Scientist: The surface this antibody Fv covers is a helix, with neighboring loops and strands, on a HIT domain-containing protein from Chloroflexota.

Target: MFEHLNSILPVNRLYETSLLLAFYHPKPVYPIHILIVPKKAIRDLARLADQPDLYRSELMEDVLRCVREMVFRMNLEKLGYRLIVNGGSYQEVGELHFHLVSGEHSPK

Starting Fv: VH: QITLKESGPTLVKPTQTLTLTCTVSGFSLTDYQVNWIRQPPGKALEWLGVILAPGVTHYNAAFMSRLTITKDNSKNQVVLTMNNMDPVDTATYYCAREGSGSVGFYGEYWGQGTLVTVSS VL: DIQMTQSPSSLSASVGDRVTITCKASQDISDKLAWYQQKPGKAPKLLIYDASSRATGVPDRFSGSGYGTDFTFTISSLQPEDIATYFCQQDYTILATFGQGTKLEIK

Predicted starting complex, target first:
Amino acid sequence: MFEHLNSILPVNRLYETSLLLAFYHPKPVYPIHILIVPKKAIRDLARLADQPDLYRSELMEDVLRCVREMVFRMNLEKLGYRLIVNGGSYQEVGELHFHLVSGEHSPK
Amino acid sequence: QITLKESGPTLVKPTQTLTLTCTVSGFSLTDYQVNWIRQPPGKALEWLGVILAPGVTHYNAAFMSRLTITKDNSKNQVVLTMNNMDPVDTATYYCAREGSGSVGFYGEYWGQGTLVTVSS
Amino acid sequence: DIQMTQSPSSLSASVGDRVTITCKASQDISDKLAWYQQKPGKAPKLLIYDASSRATGVPDRFSGSGYGTDFTFTISSLQPEDIATYFCQQDYTILATFGQGTKLEIK
Repeated sequence: MFEHLNSILPVNRLYETSLLLAFYHPKPVYPIHILIVPKKAIRDLARLADQPDLYRSELMEDVLRCVREMVFRMNLEKLGYRLIVNGGSYQEVGELHFHLVSGEHSPK
Repeated sequence: QITLKESGPTLVKPTQTLTLTCTVSGFSLTDYQVNWIRQPPGKALEWLGVILAPGVTHYNAAFMSRLTITKDNSKNQVVLTMNNMDPVDTATYYCAREGSGSVGFYGEYWGQGTLVTVSS
Repeated sequence: DIQMTQSPSSLSASVGDRVTITCKASQDISDKLAWYQQKPGKAPKLLIYDASSRATGVPDRFSGSGYGTDFTFTISSLQPEDIATYFCQQDYTILATFGQGTKLEIK
């Protein structure tokens, strides 16, 4: 799924590195809802632990920098935020991704 | 081509409410945020506030008691409302959009600005 | 709020001179600083972002440097069209703040 996002470019890339892309969720269920997506297709969080040490450490550093940038840029310290990674039956898309969210969940 | 244009009254009496509209073109308000900045004649720029793409707002603390920013995504309009205007609020008012990508919050695209004079 | 202190407030220089303007942040802002040029009656024009990156179409004579709290903007060889007021702006938080500006004039 997310591997194919390169053929359908997000309009605004909020944060991007060689390993990572962040953009607003196209169907948000929070007032602020950002997807943070590795450019390499990795099935889930548990499979990230099996990646080569250098790749894993660089990717997670990029995730942390992305979160910090969004928190400061959007003043999320004041609003509150969560970083969510869904696994197992909670994972609806078979590729690893993170949600950075703020505000109350609103079912669509 | 990305453009922003401020419109509204150029003369306001003290205590009245100022309403300015920023009309945007070349991008969607569902994807990008818009800032309001003002500049009193001969003085520094003052950031007033921002409305984020999802609709969340942030305001400069000095103005937040009398400042509201709203938008209509379908009309490509961002609206600044500022209550209880005073002659010290005389300034050129700008709307501005950030640059592309993860460059952060920079005013890469600015409207031409509109001078608002507050006098009795 | 993050305060930006810019110096000098005004500067007079000759065509061809090297011009330096400084900006100091009240806290560490990493490299999240922008420089703008503003001519009378015009909107500001972004010149430098992330302390040292030139915006599209900006001539090579404009440069910036710095990290943390101390930042420098340089015009390597002043041209007549560079007469303007120059502002710094922190972009570390969405709560943007601007320096007071430096008015640059030709001798």

Colleague: Every structure and binding outcome here is computed, and none is measured. H: and L: mark heavy and light chain residues, numbered sequentially along each chain; target residues have no prefix. Each variant is compared with its parent, the best design so far.

Scientist: H:L52 rests on M74, while H:G101 grazes N12, R13, L14 and R73. What happens to binding with H:L52I and H:G101Q?

Colleague: It is predicted to weaken, so the parent stays. No reliable pose emerges to show which swap is responsible.

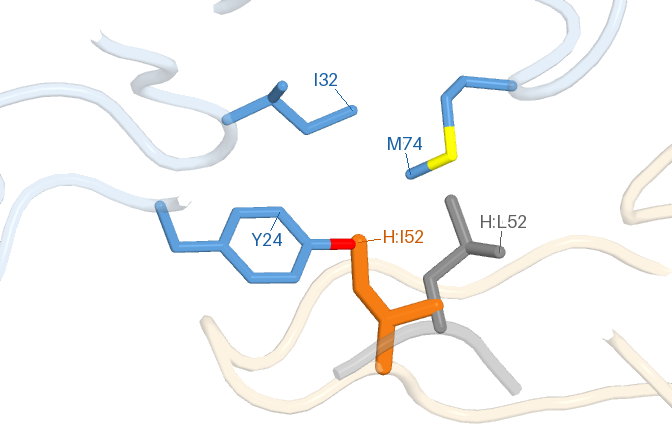
H:L52I near Y24, I32 and M74, with the old side chain gray, the new one orange and target residues blue. In every panel, a dashed line is a polar contact in that particular model; a bond that most other predictions lack is treated as absent in the text.

Scientist: H:D31 touches V11, and its backbone hydrogen-bonds to N12; H:P54 lies against Y24. Does the H:D31G, H:P54Y variant bind more tightly than the parent?

Colleague: No, less tightly in the prediction, with uncertain placement. Adding glycine and removing proline may loosen both loops.

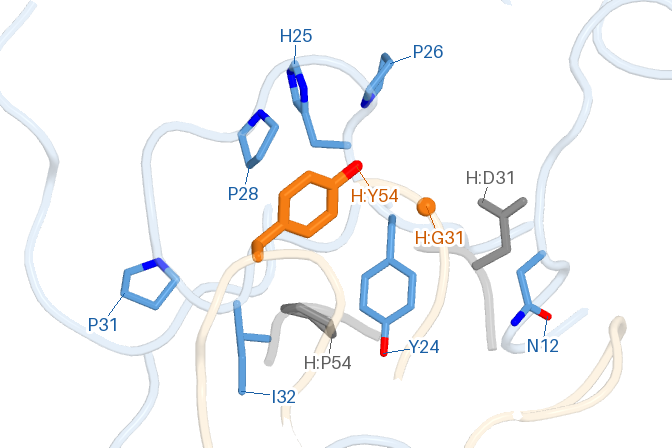
H:D31G and H:P54Y amid N12, Y24, P31 and I32.

Scientist: H:Y32 hydrogen-bonds to the V11 backbone and leans on N12; H:S102 skims E16. Will H:Y32R and H:S102L let the binder engage more strongly?

Colleague: No, less strongly, as modelled. The new contacts are unresolved, but arginine may be a poor substitute for the ring against N12.

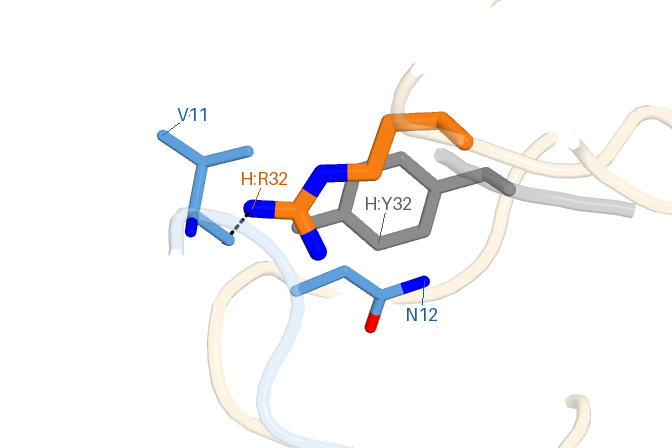
H:Y32R beside V11 and N12.

Scientist: What happens if we go with H:D31N and H:Y32D, changing both residues that hold V11 and N12?

Colleague: Predicted binding gets much weaker, without a dependable pose. Aspartate probably cannot match tyrosine's reach, though neither swap is tested alone.

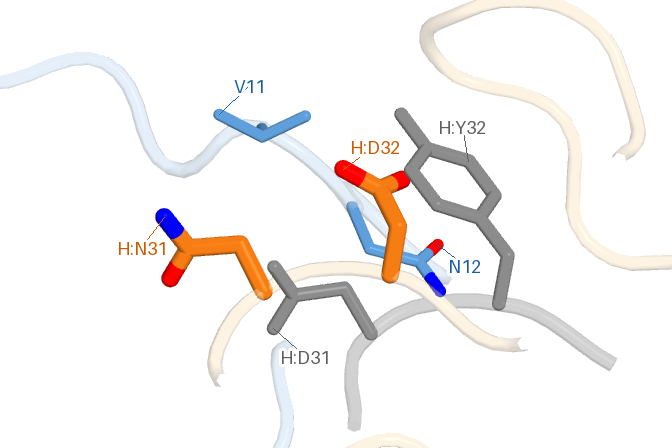
H:D31N and H:Y32D beside V11 and N12.

Scientist: L:D91 has no steady contact. L:I94 shares a backbone hydrogen bond with F72 and touches R73, M74 and N75. Does the L:D91E, L:I94V variant bind more tightly?

Colleague: Yes, it is predicted to, and becomes the parent. L:V94 keeps those contacts except M74, L:E91 just reaches R73, and H:Y32 adds packing against V11. The longer acid may suit positively charged R73, but the credit cannot be divided.

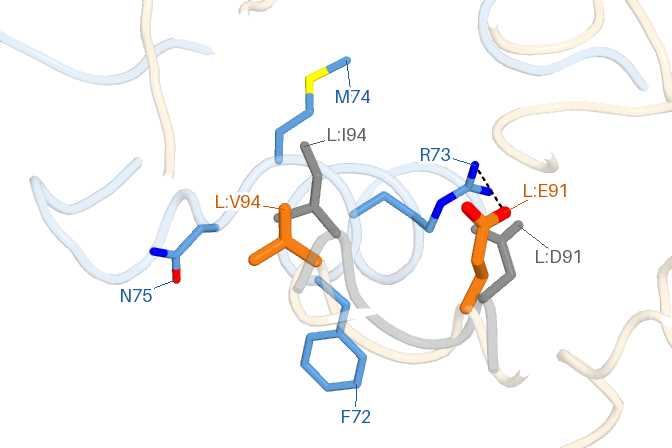
L:D91E and L:I94V with F72, R73, M74 and N75.

Scientist: H:V56 sits against P31 and I32, and L:Y92 against F72. Will H:V56T and L:Y92T strengthen engagement?

Colleague: No, it is expected to weaken. The threonines only brush I32 and F72, and L:D50 comes near the similarly charged E69. Lost hydrophobic packing probably outweighs the contacts gained elsewhere.

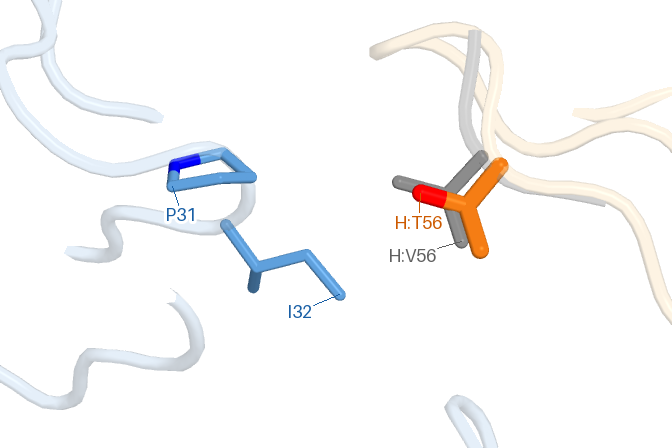
H:V56T beside P31 and I32.

Scientist: H:F105 nestles against M70, R73 and M74, while L:E91 grazes R73. What happens with H:F105R and L:E91D?

Colleague: Computed binding falls sharply, leaving no trustworthy pose. Arginine plausibly sacrifices packing against the methionines while bringing positive charge toward R73.

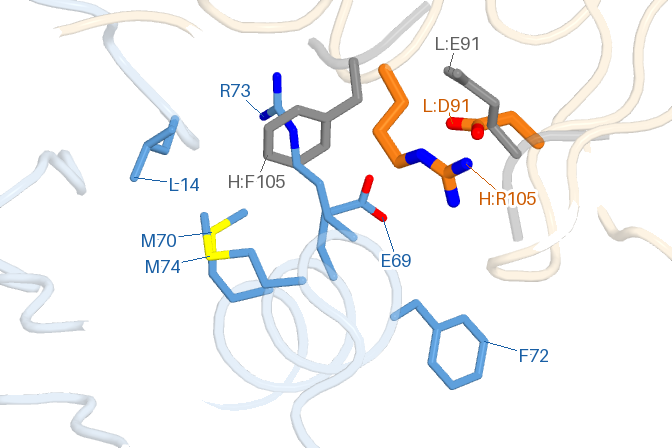
H:F105R and L:E91D near M70, R73 and M74.

Scientist: H:H58 contacts M74 and N75 and hydrogen-bonds to the M74 backbone; H:D31 holds V11 and N12. Does the H:D31V, H:H58V variant bind more tightly?

Colleague: No, far less tightly by prediction. The geometry is uncertain, but valine's side chain cannot make histidine's hydrogen bond, which may contribute.

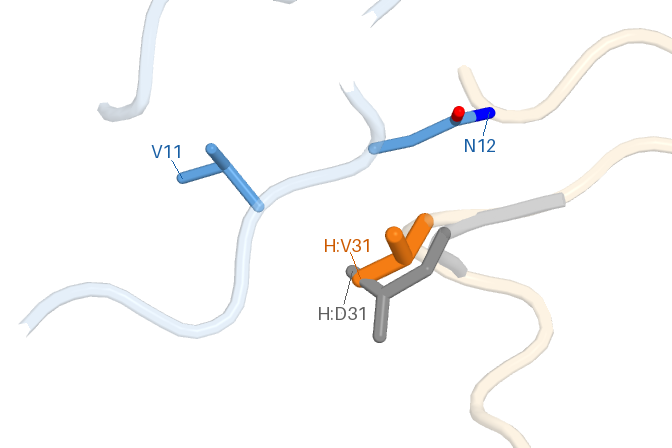
H:D31V beside V11 and N12.

Scientist: Neither H:S102 nor L:L95 steadily touches the target in this parent. Will H:S102P and L:L95F let it engage more strongly?

Colleague: Yes, more strongly as modelled, and both carry forward. L:F95 meets N75, and the L:E91 backbone hydrogen-bonds to R73. H:P102 makes no lasting contact, though it might stiffen the third heavy chain loop.

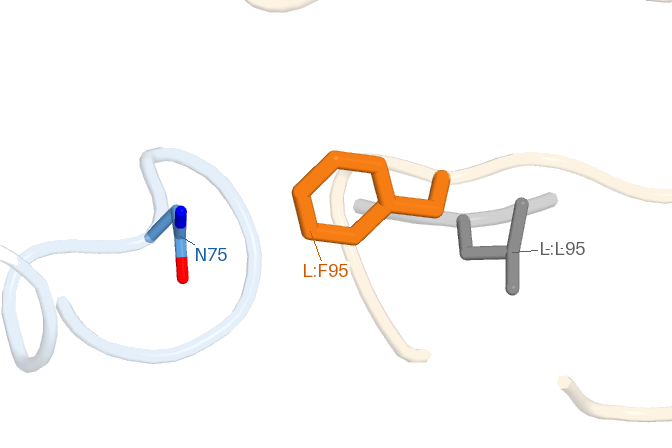
L:L95F beside N75.

Scientist: L:T93 skims F72, and H:D31 still holds V11 and N12. What happens with H:D31N and L:T93N?

Colleague: Predicted binding weakens. H:N31 keeps the N12 bond but leaves V11, and H:F105 loses M70. Yet L:N93 settles against F72 and other contacts appear, so the contacts give no clear explanation.

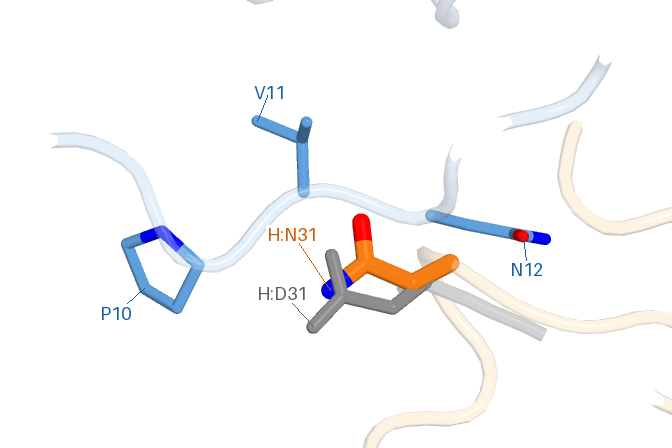
H:D31N near P10, V11 and N12.

Scientist: H:G104 brushes R73; L:V94 touches R73 and bonds to the F72 backbone. Does the H:G104A, L:V94H variant bind more tightly?

Colleague: Yes, the prediction is tighter binding, making this the parent. H:A104 reaches L14, and L:H94 adds N75. H:Q33 gains a hydrogen bond to Y24 and H:S100 one to V11, while H:E98 loses its N12 bond and L:F95 leaves N75. Alanine's methyl may fill a small hydrophobic gap, though either swap could be responsible.

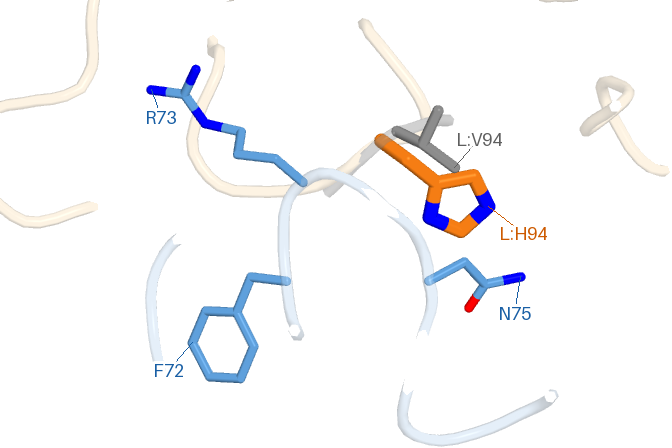
L:V94H with F72, R73 and N75.

Scientist: H:S100 touches N12 and hydrogen-bonds to the V11 and R13 backbones; H:F105 covers M70, R73 and M74. Will H:S100G and H:F105Y strengthen engagement?

Colleague: No, it is computed to be far weaker. Glycine loses both bonds, H:Y105 meets L14 and R73 but neither methionine, and H:A104 leaves L14. Serine's hydroxyl seems to suit exposed backbone, whereas tyrosine's may fit poorly beside the greasy methionines.

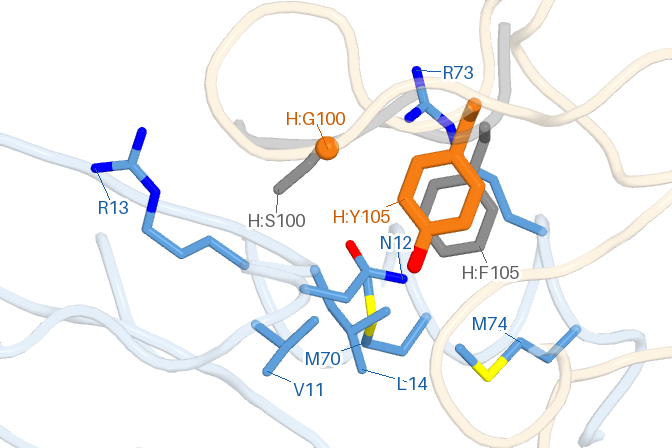
H:S100G and H:F105Y among V11, R13, L14, M70, R73 and M74.

Scientist: L:Y92 now lies against R68 and F72, hydrogen-bonding to R68. L:H94 bonds to F72 and touches R73 and N75. What happens with L:Y92K and L:H94V?

Colleague: Nothing really; predicted binding is roughly unchanged, so the parent stays. L:K92 keeps F72 despite the like charge of nearby R68. L:V94 retains only the backbone bond, and L:F95 regains N75. Lysine's long carbon chain may stand in for the ring.

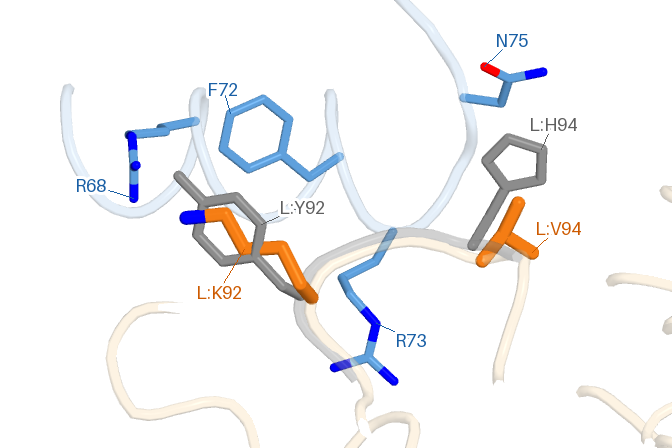
L:Y92K and L:H94V with R68, F72, R73 and N75.

Scientist: Suppose L:H94V comes with H:D31Y instead, replacing the aspartate on V11 and N12. Does that variant bind more tightly?

Colleague: No, about as tightly in the model, and the parent stays. H:Y31 loses V11 and L:V94 cedes N75 to L:F95. Both swapped positions keep their backbone hydrogen bonds, which may explain the tolerance.

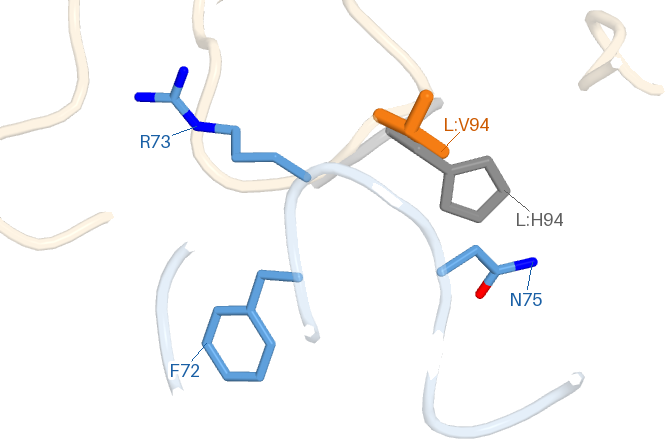
L:H94V beside F72, R73 and N75.

Scientist: H:L52 rests on M74, and L:Y92 on R68 and F72. Will H:L52R and L:Y92F let the binder engage more strongly?

Colleague: No, far less strongly by prediction. H:R52 trades M74 packing for a hydrogen bond to the R73 backbone, and L:F92 has no stable contact. H:Y32 and H:H58 also lose some packing. A bulky, charged side chain beside M74 may unsettle the wider interface.

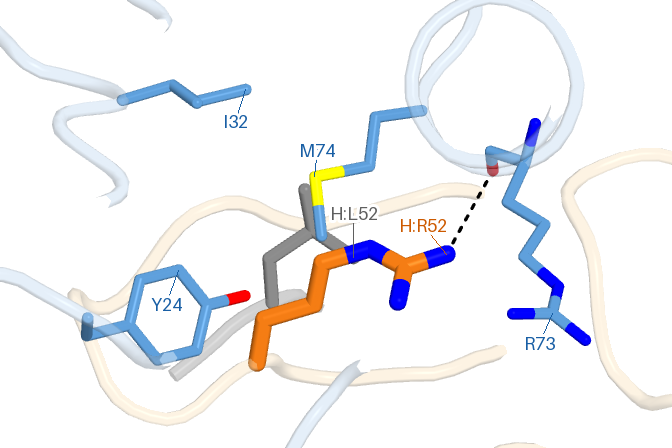
H:L52R near Y24, I32, R73 and M74.

Scientist: H:H58 bonds to M74 and contacts N75 and L79; H:F105 covers M70, R73 and M74. What happens with H:H58Y and H:F105P?

Colleague: Expected binding gets much weaker. H:Y58 keeps the bond but loses L79, while H:P105 touches only R73. H:S100 and L:E91 lose their bonds to V11 and R73, respectively. Proline likely leaves the methionines less covered and may reshape the loop.

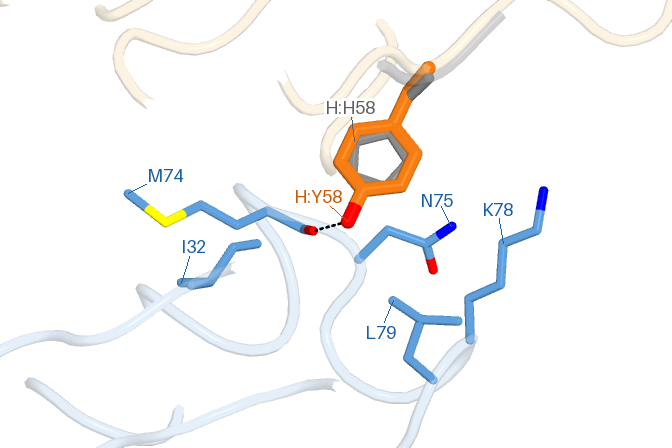
H:H58Y near M74, N75 and L79.

Scientist: Which design comes out best overall?

Colleague: The one carrying H:S102P, H:G104A, L:D91E, L:I94H and L:L95F relative to the start. Its predicted binding is far better than the start's, with moderate confidence in the interface.

Final Fv: VH: QITLKESGPTLVKPTQTLTLTCTVSGFSLTDYQVNWIRQPPGKALEWLGVILAPGVTHYNAAFMSRLTITKDNSKNQVVLTMNNMDPVDTATYYCAREGSGPVAFYGEYWGQGTLVTVSS VL: DIQMTQSPSSLSASVGDRVTITCKASQDISDKLAWYQQKPGKAPKLLIYDASSRATGVPDRFSGSGYGTDFTFTISSLQPEDIATYFCQQEYTHFATFGQGTKLEIK

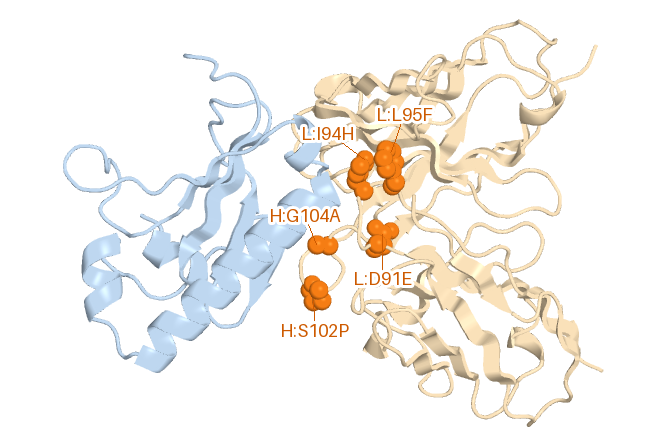
The final complex, with the target pale blue, the binder pale orange and side chains that differ from the start as orange spheres.

Scientist: What does this target want from a binder?

Colleague: The swaps come in pairs, so individual preferences are inferred. The predictions favor hydrophobic side chains on hydrophobic patches: H:F105 and H:L52 at the methionines, H:V56 on P31 and I32, and small H:A104 on L14. They also favor hydrogen bonds to the target's backbone from H:Y32, H:H58 and H:S100.

Along the helix, they favor glutamate at L:91 near R73, a side chain at L:92 that holds F72, and the backbone bond from L:94, where histidine or valine can serve. They argue against shortening H:Y32 or H:H58, removing the H:S100 hydroxyl, and bringing charged or polar groups against M70 and M74.